# Side-chain swaps in a minibinder against a Neisseria phage associated protein

The surface this binder was modelled to cover, on a phage associated protein from Neisseria, was made up of several strands, their neighbouring loops and a short piece of helix. It offered hydrophobic, polar and acidic side chains, along with exposed backbone.

Target sequence, possibly a single domain of the protein: MKFPTHLLRPHYAVLLGLPDNASLTIPLHPFKWHEDYDEEETEIRLDSIRLPSLQPEDLIGRTFRFPLNDAAATRTTPYIDGSIYLDNVHHPIDIESLTFQANADGSVSVTIKGVYRFECEGLEDYVDTPFTLTTTVGFTEPDEG

Starting binder, a helical protein of 71 residues: SKMTKEEKMREEAKEYLKEKGFSDKEAEEILELVEKNMPDVFRYFGKKKDAEKLLNLINYFIRIYKIAKKQ

Co-folded model of the target and the binder:
């Protein structure tokens, strides 16, 4: 059966780390996916992202593509280690692409395309499901100290 | 009642902005810009107890704020 993926709504994303080993942390709006359970507060985490830069001006207007499995990874396009935490288990997420775009107000959005791999760890009888998400992305700038 | 972790994190960010030389009004404008773009971000970082990453995120919004003010 299909997971109600319309409930998996990002609040925002934060891009952290280094260009050779970046991560996106994506908190989700609280949601209830099972009648008998309380609202879930969770996040999507994408790790091991390789980008040419973590500066927004170097990412805006570009689409970066990634292998959907570890066997297709190369040194310059490593496999993204993605997950969503549900029902006390990290369920894998495979990432196809990240697209960065500037918004009119100067903020930046990221569009994430990939596949929720619900079958891997067995989230009930839910099947793997392709997805596209768009959210604002924050960047970190340490003090130049 | 007493301040929540979210409220404490937001206050820490405001003090950081004032230490950077922003007025009370400017600091509040920057925090509102953060909250507009990242709802509940102070609750998220309050739960994670990660003030350093939050302050580095604030530095990014300082840059956006300065660009917006020039226009």
């Amino acid at each position: 059966m299909k997971f109600p993926t319309h409930l998996l709504r990002p609040h925002y994303a934060v891009l952290l780390g280094l260009p050779d080993n970046a991560s996106l942390t994506i908190p989700l709006h609280p949601f209830k996916w099972h009648e008998d359970y309380d609202e879930e507060e969770t996040e999507i985490r994408l790790d091991s992202i390789r980008l040419p830069s973590l500066q927004p001006e170097d990412l805006i207007g570009r689409t970066f593509r990634f292998p959907l499995n570890d066997a297709a990874a190369t040194r310059t396009t490593p496999y993204i280690d993605g997950s969503i935490y549900l029902d006390n288990v990290h369920h894998p997420i495979d990432i196809e692409s990240l697209t960065f775009q500037a918004n009119a107000d100067g903020s930046v959005s990221v569009t994430i395309k990939g596949v929720y791999r619900f079958e891997c760890e067995g989230l009930e009888d839910y099947v793997d499901t392709p997805f596209t998400l768009t959210t604002t992305v924050g960047f970190t700038e340490p003090d130049e100290g | 009642s007493k301040m929540t972790k979210e409220e404490k994190m937001r206050e820490e960010a405001k003090e950081y902005l004032k230490e950077k030389g922003f007025s009370d009004k400017e600091a509040e404008e920057i925090l509102e810009l953060v909250e507009k773009n990242m709802p509940d971000v102070f609750r998220y970082f309050g739960k994670k107890k990660d003030a350093e990453k939050l302050l580095n995120l604030i530095n990014y919004f300082i840059r956006i704020y300065k660009i917006a003010k020039k226009q």

All structures and binding outcomes here came from computation, and none was measured in an experiment. Each variant was compared with the reference, meaning the leading design at that point. The starting binder was the first reference. It could not be placed reliably on the target, so its residues had no contacts to assign.

## The binder's third and fourth helices and nearby loop

F45Y added a hydroxyl to an aromatic ring in the binder's third helix. The variant was predicted to bind more weakly and was set aside. Its position on the target was as uncertain as before, leaving no contacts to explain the difference.

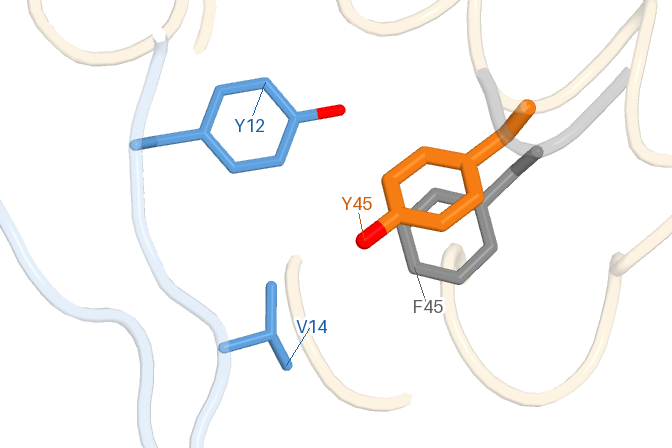
F45Y near the target's Y12 and V14, with the old side chain in gray, the new one in orange and target residues in blue. Here and below, any dashes link polar atoms that lie close in one sampled model; only those that persist from model to model count as bonds in the text.

R63P replaced a positively charged arginine in the fourth helix with proline. Predicted binding weakened, and the placement remained unresolved. Proline lacks the backbone NH needed for helical hydrogen bonding, so it may have disturbed the helix as well as removing the charge.

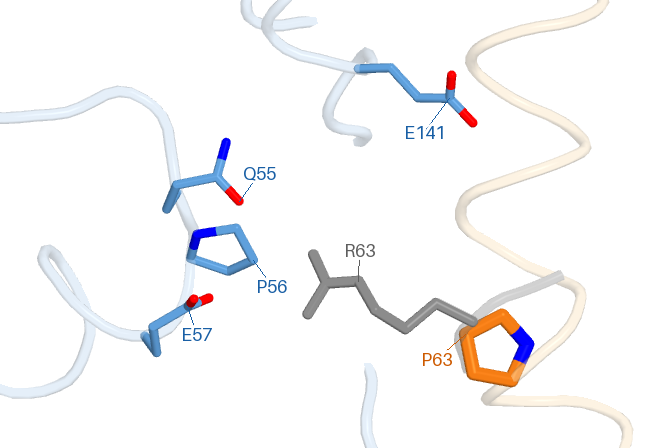
R63P with the target's Q55, P56, E57 and E141.

M38W exchanged a flexible methionine for a bulky tryptophan in the loop before the third helix. This variant was expected to bind more weakly. No dependable binding mode emerged, so a poor fit for the rigid ring was only a possibility.

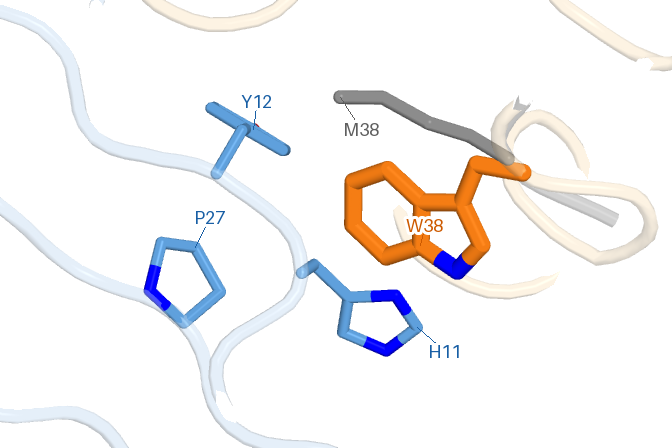
M38W near the target's H11, Y12 and P27, with the old binder overlaid on the new pose.

Y44W enlarged an aromatic residue in the third helix. Predicted binding was about the same, and the swap was not kept. The complex was still too uncertain to show what either ring contributed.

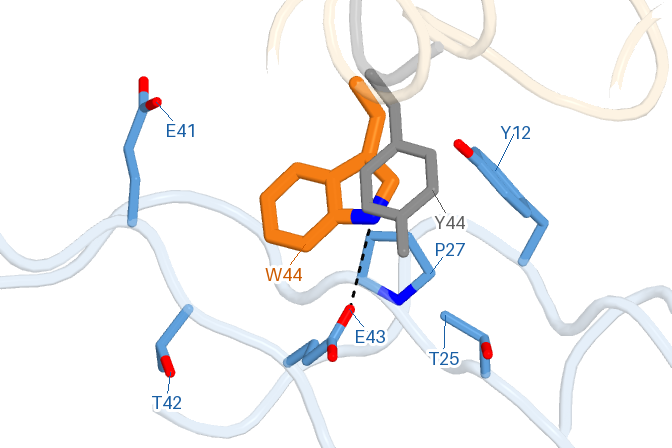
Y44W with the target's Y12, T25, P27, E41, T42 and E43.

K20E+L57F reversed a charge in the first helix and put a ring in place of a leucine in the fourth. The pair was predicted to bind more weakly. With no settled placement, neither swap could be singled out as the cause.

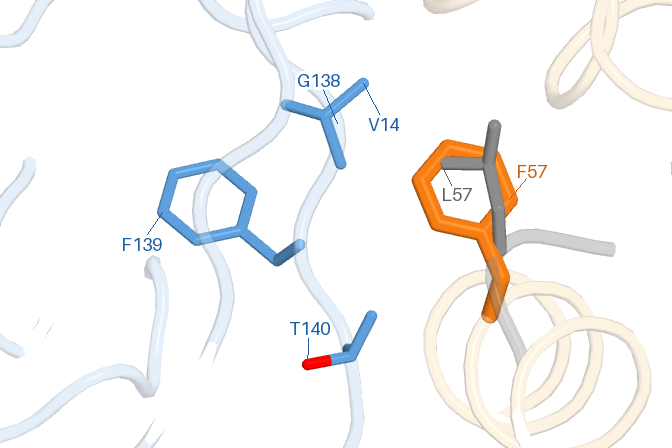
L57F with the target's V14, G138, F139 and T140.

D40G+N56Q removed an acidic side chain from the loop and lengthened an amide in the fourth helix. This variant was predicted to bind more tightly and became the reference, now with a well-defined position on the target.

The binder's Q56 lay against the target's T140, E141 and P142 and formed a backbone-to-backbone hydrogen bond with E141, while its G40 only grazed the target's Y12. The longer glutamine may have fitted that target segment better, and glycine may have relaxed the loop or removed an unfavorable charge. The two effects could not be separated.

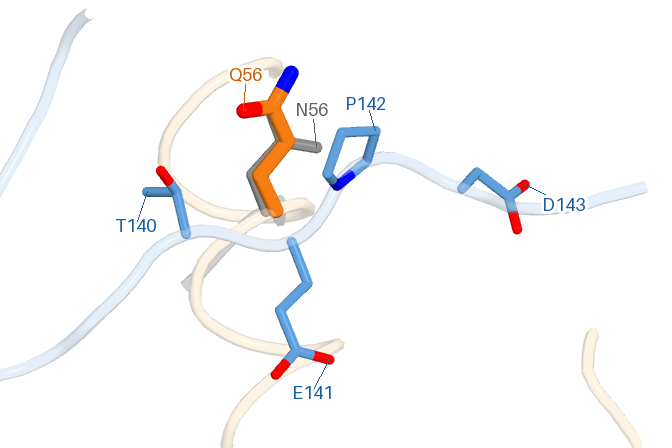
N56Q with the target's T140, E141, P142 and D143.

## Around the target's E57, E141 and Y12

R63E reversed the charge of the binder's arginine, which in the new reference formed salt bridges with the target's E57 and E141. The prediction was for weaker binding. The variant no longer had a reliable placement, plausibly because a glutamate would be repelled by the acidic residues that had attracted arginine.

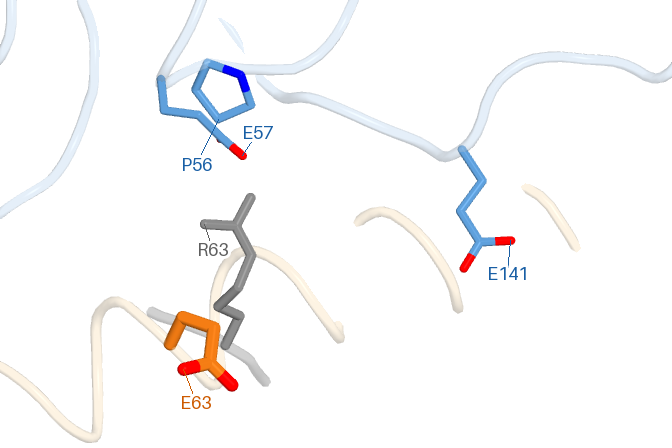
R63E with the target's P56, E57 and E141.

M38L+V41R changed two hydrophobic binder residues: M38 rested against the target's Y12 and G138, and V41 also leaned on Y12. The variant was predicted to bind far more weakly. Its binding mode became uncertain. Branched leucine may have fitted poorly where methionine had been, or the long, charged arginine may have disrupted the nonpolar contact.

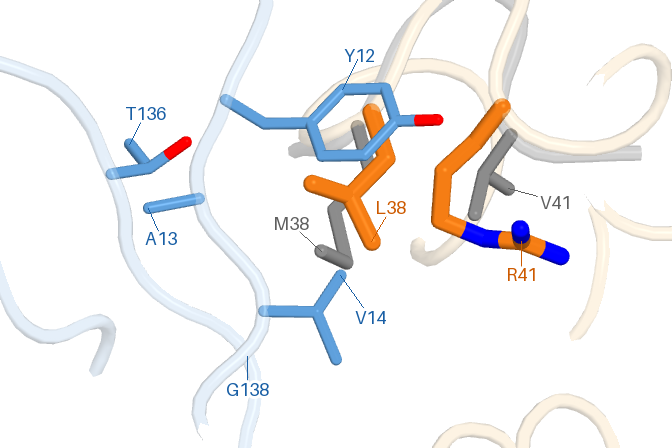
M38L+V41R overlaid on the earlier design's pose, with the target's Y12, A13, V14, T136 and G138.

V41I+N59Q added one carbon to each of two binder side chains. V41 touched the target's Y12, while N59 sat against the target's E141 and hydrogen-bonded to its backbone. Modelled binding was weaker, and the complex lost its clear arrangement. Even conservative swaps can crowd a contact or misalign a hydrogen bond, and either could have happened here.

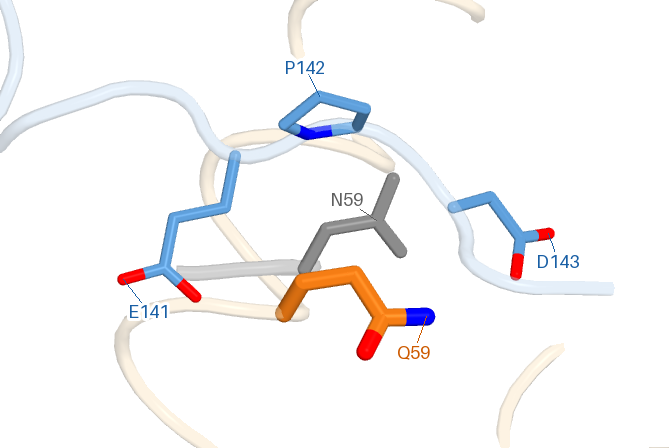
N59Q with the target's E141, P142 and D143.

F45Y was then made in the reference carrying D40G+N56Q, where the binder's F45 had no consistent target contact. This time it was predicted to bind more tightly, and the swap was carried forward.

The new tyrosine only brushed the target's Y12 and V14, but other contacts shifted. The binder's K36 gained a salt bridge with the target's D105, its N37 hydrogen-bonded to the target's S107, and its K53 settled against the target's L16. The binder's Y44 lost its packing with the target's T25. The benefit may therefore have come from a small reseating of the binder. The same swap had been unfavorable in the starting sequence, showing how much an outcome can depend on its background.

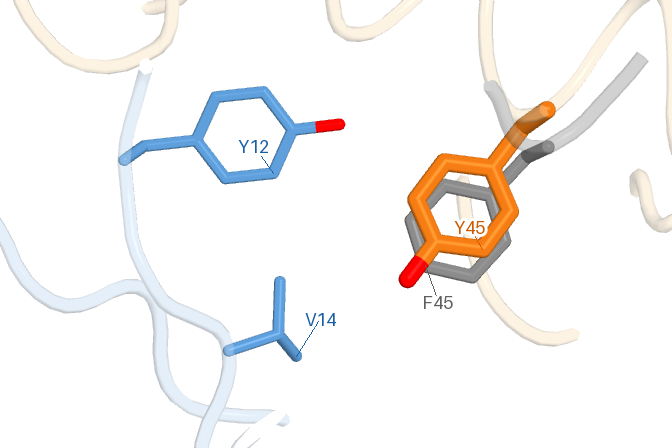
F45Y with the target's Y12 and V14.

R63Q put a neutral amide in place of the binder's arginine, still paired with the target's E57 and E141. Predicted binding was far weaker, with no trustworthy placement. Glutamine can donate hydrogen bonds but cannot form salt bridges, which suggested that polarity alone was not enough here.

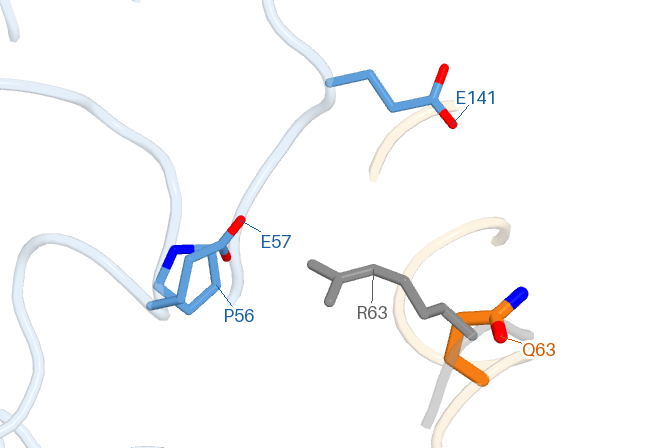
R63Q with the target's P56, E57 and E141.

R63K replaced that same salt-bridging arginine with lysine. The variant was predicted to bind about as tightly as the reference, which kept its arginine. The lysine lay along the target's E141 and formed a salt bridge with it, although the bridge to the target's E57 was gone and the binder's Y60 no longer packed against E141. Positive charge thus seemed to matter more than the exact set of contacts.

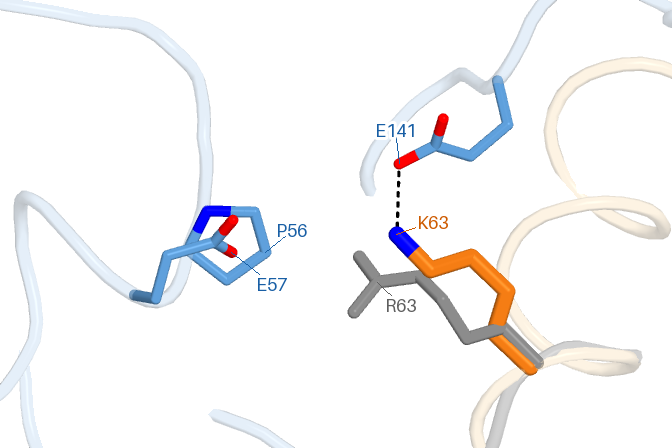
R63K with the target's P56, E57 and E141.

## The target's L16 and the surrounding interface

K53T shortened a lysine in the binder's fourth helix that rested against the target's L16. The variant was predicted to bind far more tightly and took over as the reference.

Threonine kept the contact with L16, while the salt bridge between the binder's K36 and the target's D105 disappeared. No new contact explained so large a gain. One inference was that a compact, uncharged side chain suited the neighbouring leucine better than a long, flexible, charged one.

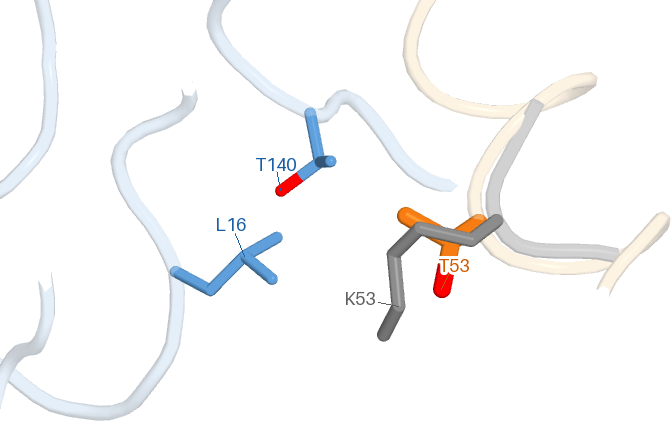
K53T with the target's L16 and T140.

T53Y+R63N enlarged the binder residue touching the target's L16 and neutralized the one paired with the target's E57 and E141. Much weaker binding was predicted, and the placement became unreliable. Given the glutamine result, losing the charge at binder position 63 could have been enough, so this variant said little about tyrosine at position 53.

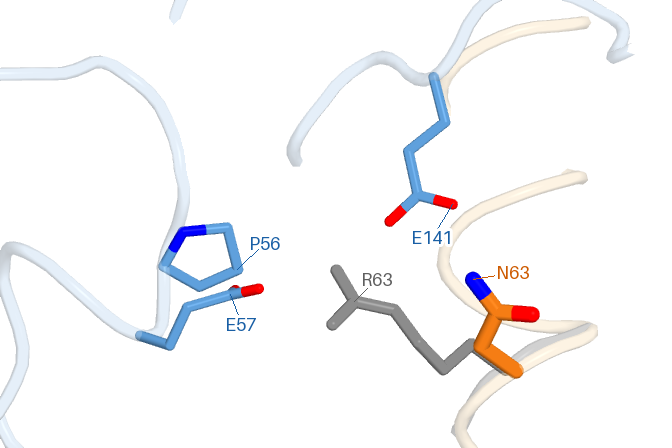
R63N with the target's P56, E57 and E141, with the variant overlaid on the earlier design's pose.

Y16R introduced a positive charge in the binder's first helix, where the tyrosine had only skimmed the target's D143. Predicted binding was essentially unchanged, and the swap was not adopted.

The arginine found no lasting partner on the target. Elsewhere, the binder's K36 regained its salt bridge with the target's D105, and its Y60 came against the target's P56. The binder's N37 traded a backbone hydrogen bond to the target's T136 for a packing contact with it. Placing a positive charge near an acid did not ensure that they would pair.

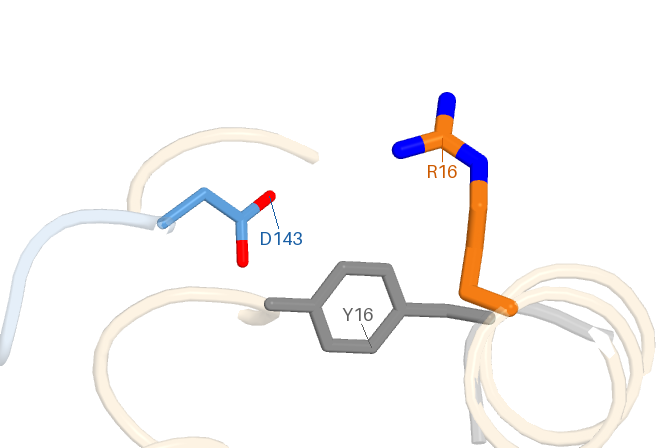
Y16R with the target's D143.

## The binder's loop and flanking helices

P39W+R43M replaced a binder loop proline that lightly touched the target's H11 and Y12, together with a binder arginine that formed a salt bridge with the target's E41. The variant was expected to bind far more weakly. It had no well-defined binding mode. Methionine could not preserve the salt bridge, and tryptophan may have reshaped or crowded the loop, so either swap might have been responsible.

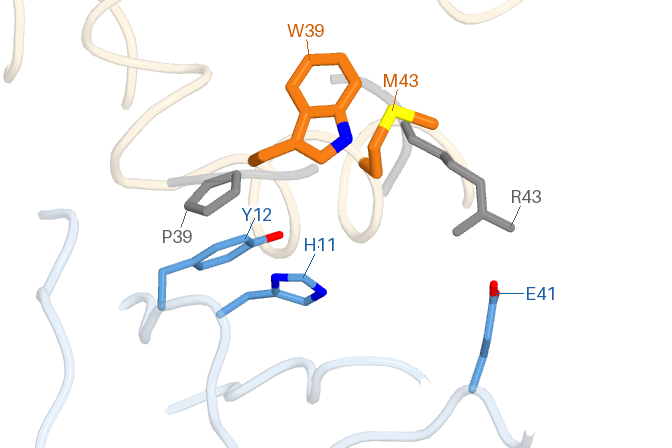
P39W+R43M overlaid on the earlier design's pose, with the target's H11, Y12 and E41.

L57Y+I64E changed two nonpolar residues in the binder's fourth helix. L57 nestled among the target's V14, G138, F139 and T140, and I64 lay against the target's G106. Predicted binding fell steeply, and the binder could no longer be placed with confidence. Tyrosine may have been too large for the leucine's site, echoing the earlier variant containing L57F, though neither ring was tested alone. The new glutamate might also have been repelled by the target's nearby D105.

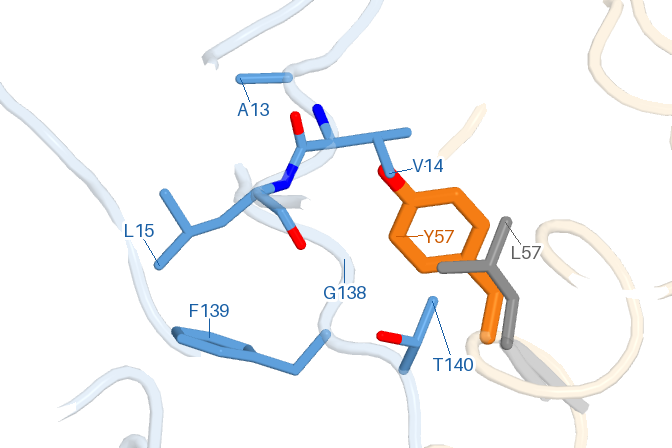
L57Y overlaid on the earlier design's pose, with the target's A13, V14, L15, G138, F139 and T140.

K36A+M38I trimmed a binder lysine that only just reached the target's D105 and replaced the methionine lying against the target's Y12 and G138. This pair was predicted to bind far more weakly.

The alanine made no stable target contact, and the isoleucine touched Y12 but no longer reached G138. The binder's R63 gained a hydrogen bond to the target's Q55, but its N37 lost the backbone hydrogen bond to T136, its V41 parted from Y12 and its L57 parted from F139. Shorter, branched isoleucine may have failed to span the gap that methionine filled, although K36A could have contributed.

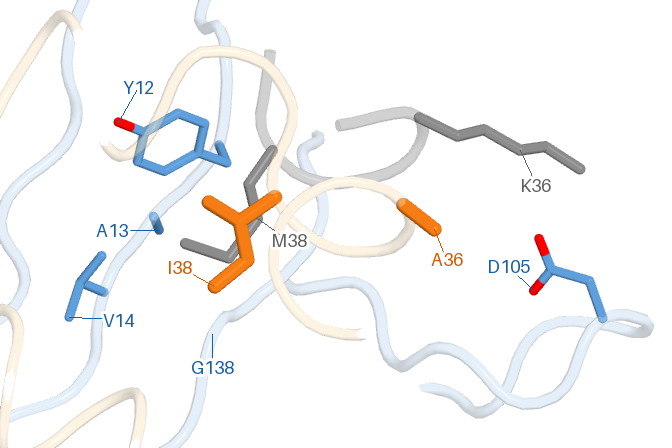
K36A+M38I with the target's Y12, A13, V14, D105 and G138.

K18L+I64L placed leucines at a first-helix position with no regular target contact and at the fourth-helix position resting against the target's G106. The variant was predicted to bind more tightly, and both swaps were kept.

The binder's L18 made no regular target contact either, and its L64 only grazed G106, so the contacts did not explain the gain. Leucine generally suits helices better than isoleucine, and a steadier binder fold was one possible reason.

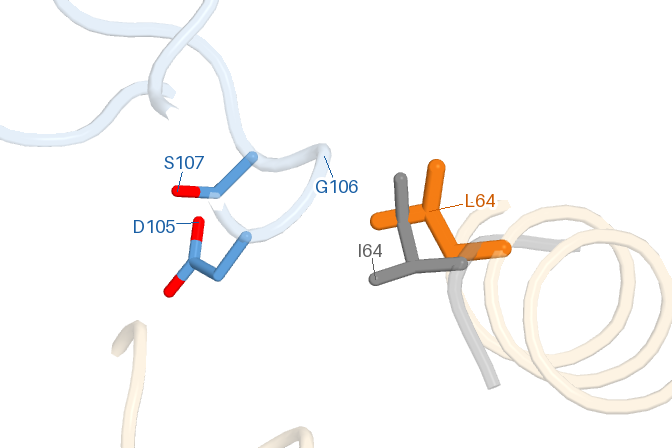
I64L with the target's D105, G106 and S107.

## The resulting interface

The best design overall carried K18L+D40G+F45Y+K53T+N56Q+I64L. It was predicted to bind far more tightly than the starting binder, through a confidently modelled interface.

Its sequence: SKMTKEEKMREEAKEYLLEKGFSDKEAEEILELVEKNMPGVFRYYGKKKDAETLLQLINYFIRLYKIAKKQ

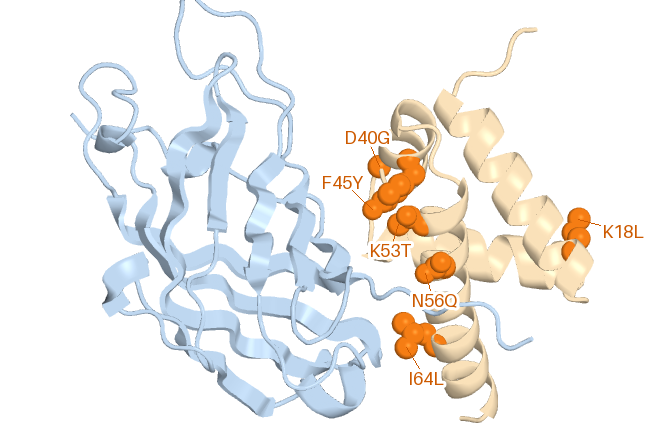
The whole final complex, with the target in pale blue, the binder in pale orange and the side chains that differ from the start as orange spheres.

The predictions favored a binder whose fourth helix followed the target's segment from G138 to P142. Binder L57 supplied aliphatic packing against the target's V14 and G138 through T140, and binder Y60 laid a ring against F139 and E141. Binder Q56 and N59 hydrogen-bonded to the backbone of the target's E141, Q56 through its own backbone. A small, uncharged threonine was preferred to lysine at binder position 53, beside the target's L16.

Around the target's Y12, the predictions favored keeping the binder's flexible M38 and compact V41. Tyrosine at binder position 45 helped once D40G+N56Q was in place. Binder Y44 covered the target's P27 and hydrogen-bonded to its E43, and binder N37 hydrogen-bonded to the target's S107.

The target's acidic residues were met by positive charges. The clearest preference was for arginine or lysine at binder position 63, facing the target's E57 and E141. Binder R43 and K47 also paired with the target's E41, and binder K20 with its D143, though none of these was tested alone.

The predictions argued against neutral, acidic or proline residues at binder position 63, and against tryptophan at position 38. More tentatively, since the swaps came in pairs, they disfavored branched side chains at binder position 38, larger ones at 41 and 59, rings at 39 and 57, an acid at 64, and loss of the positive charge at 20 or 43.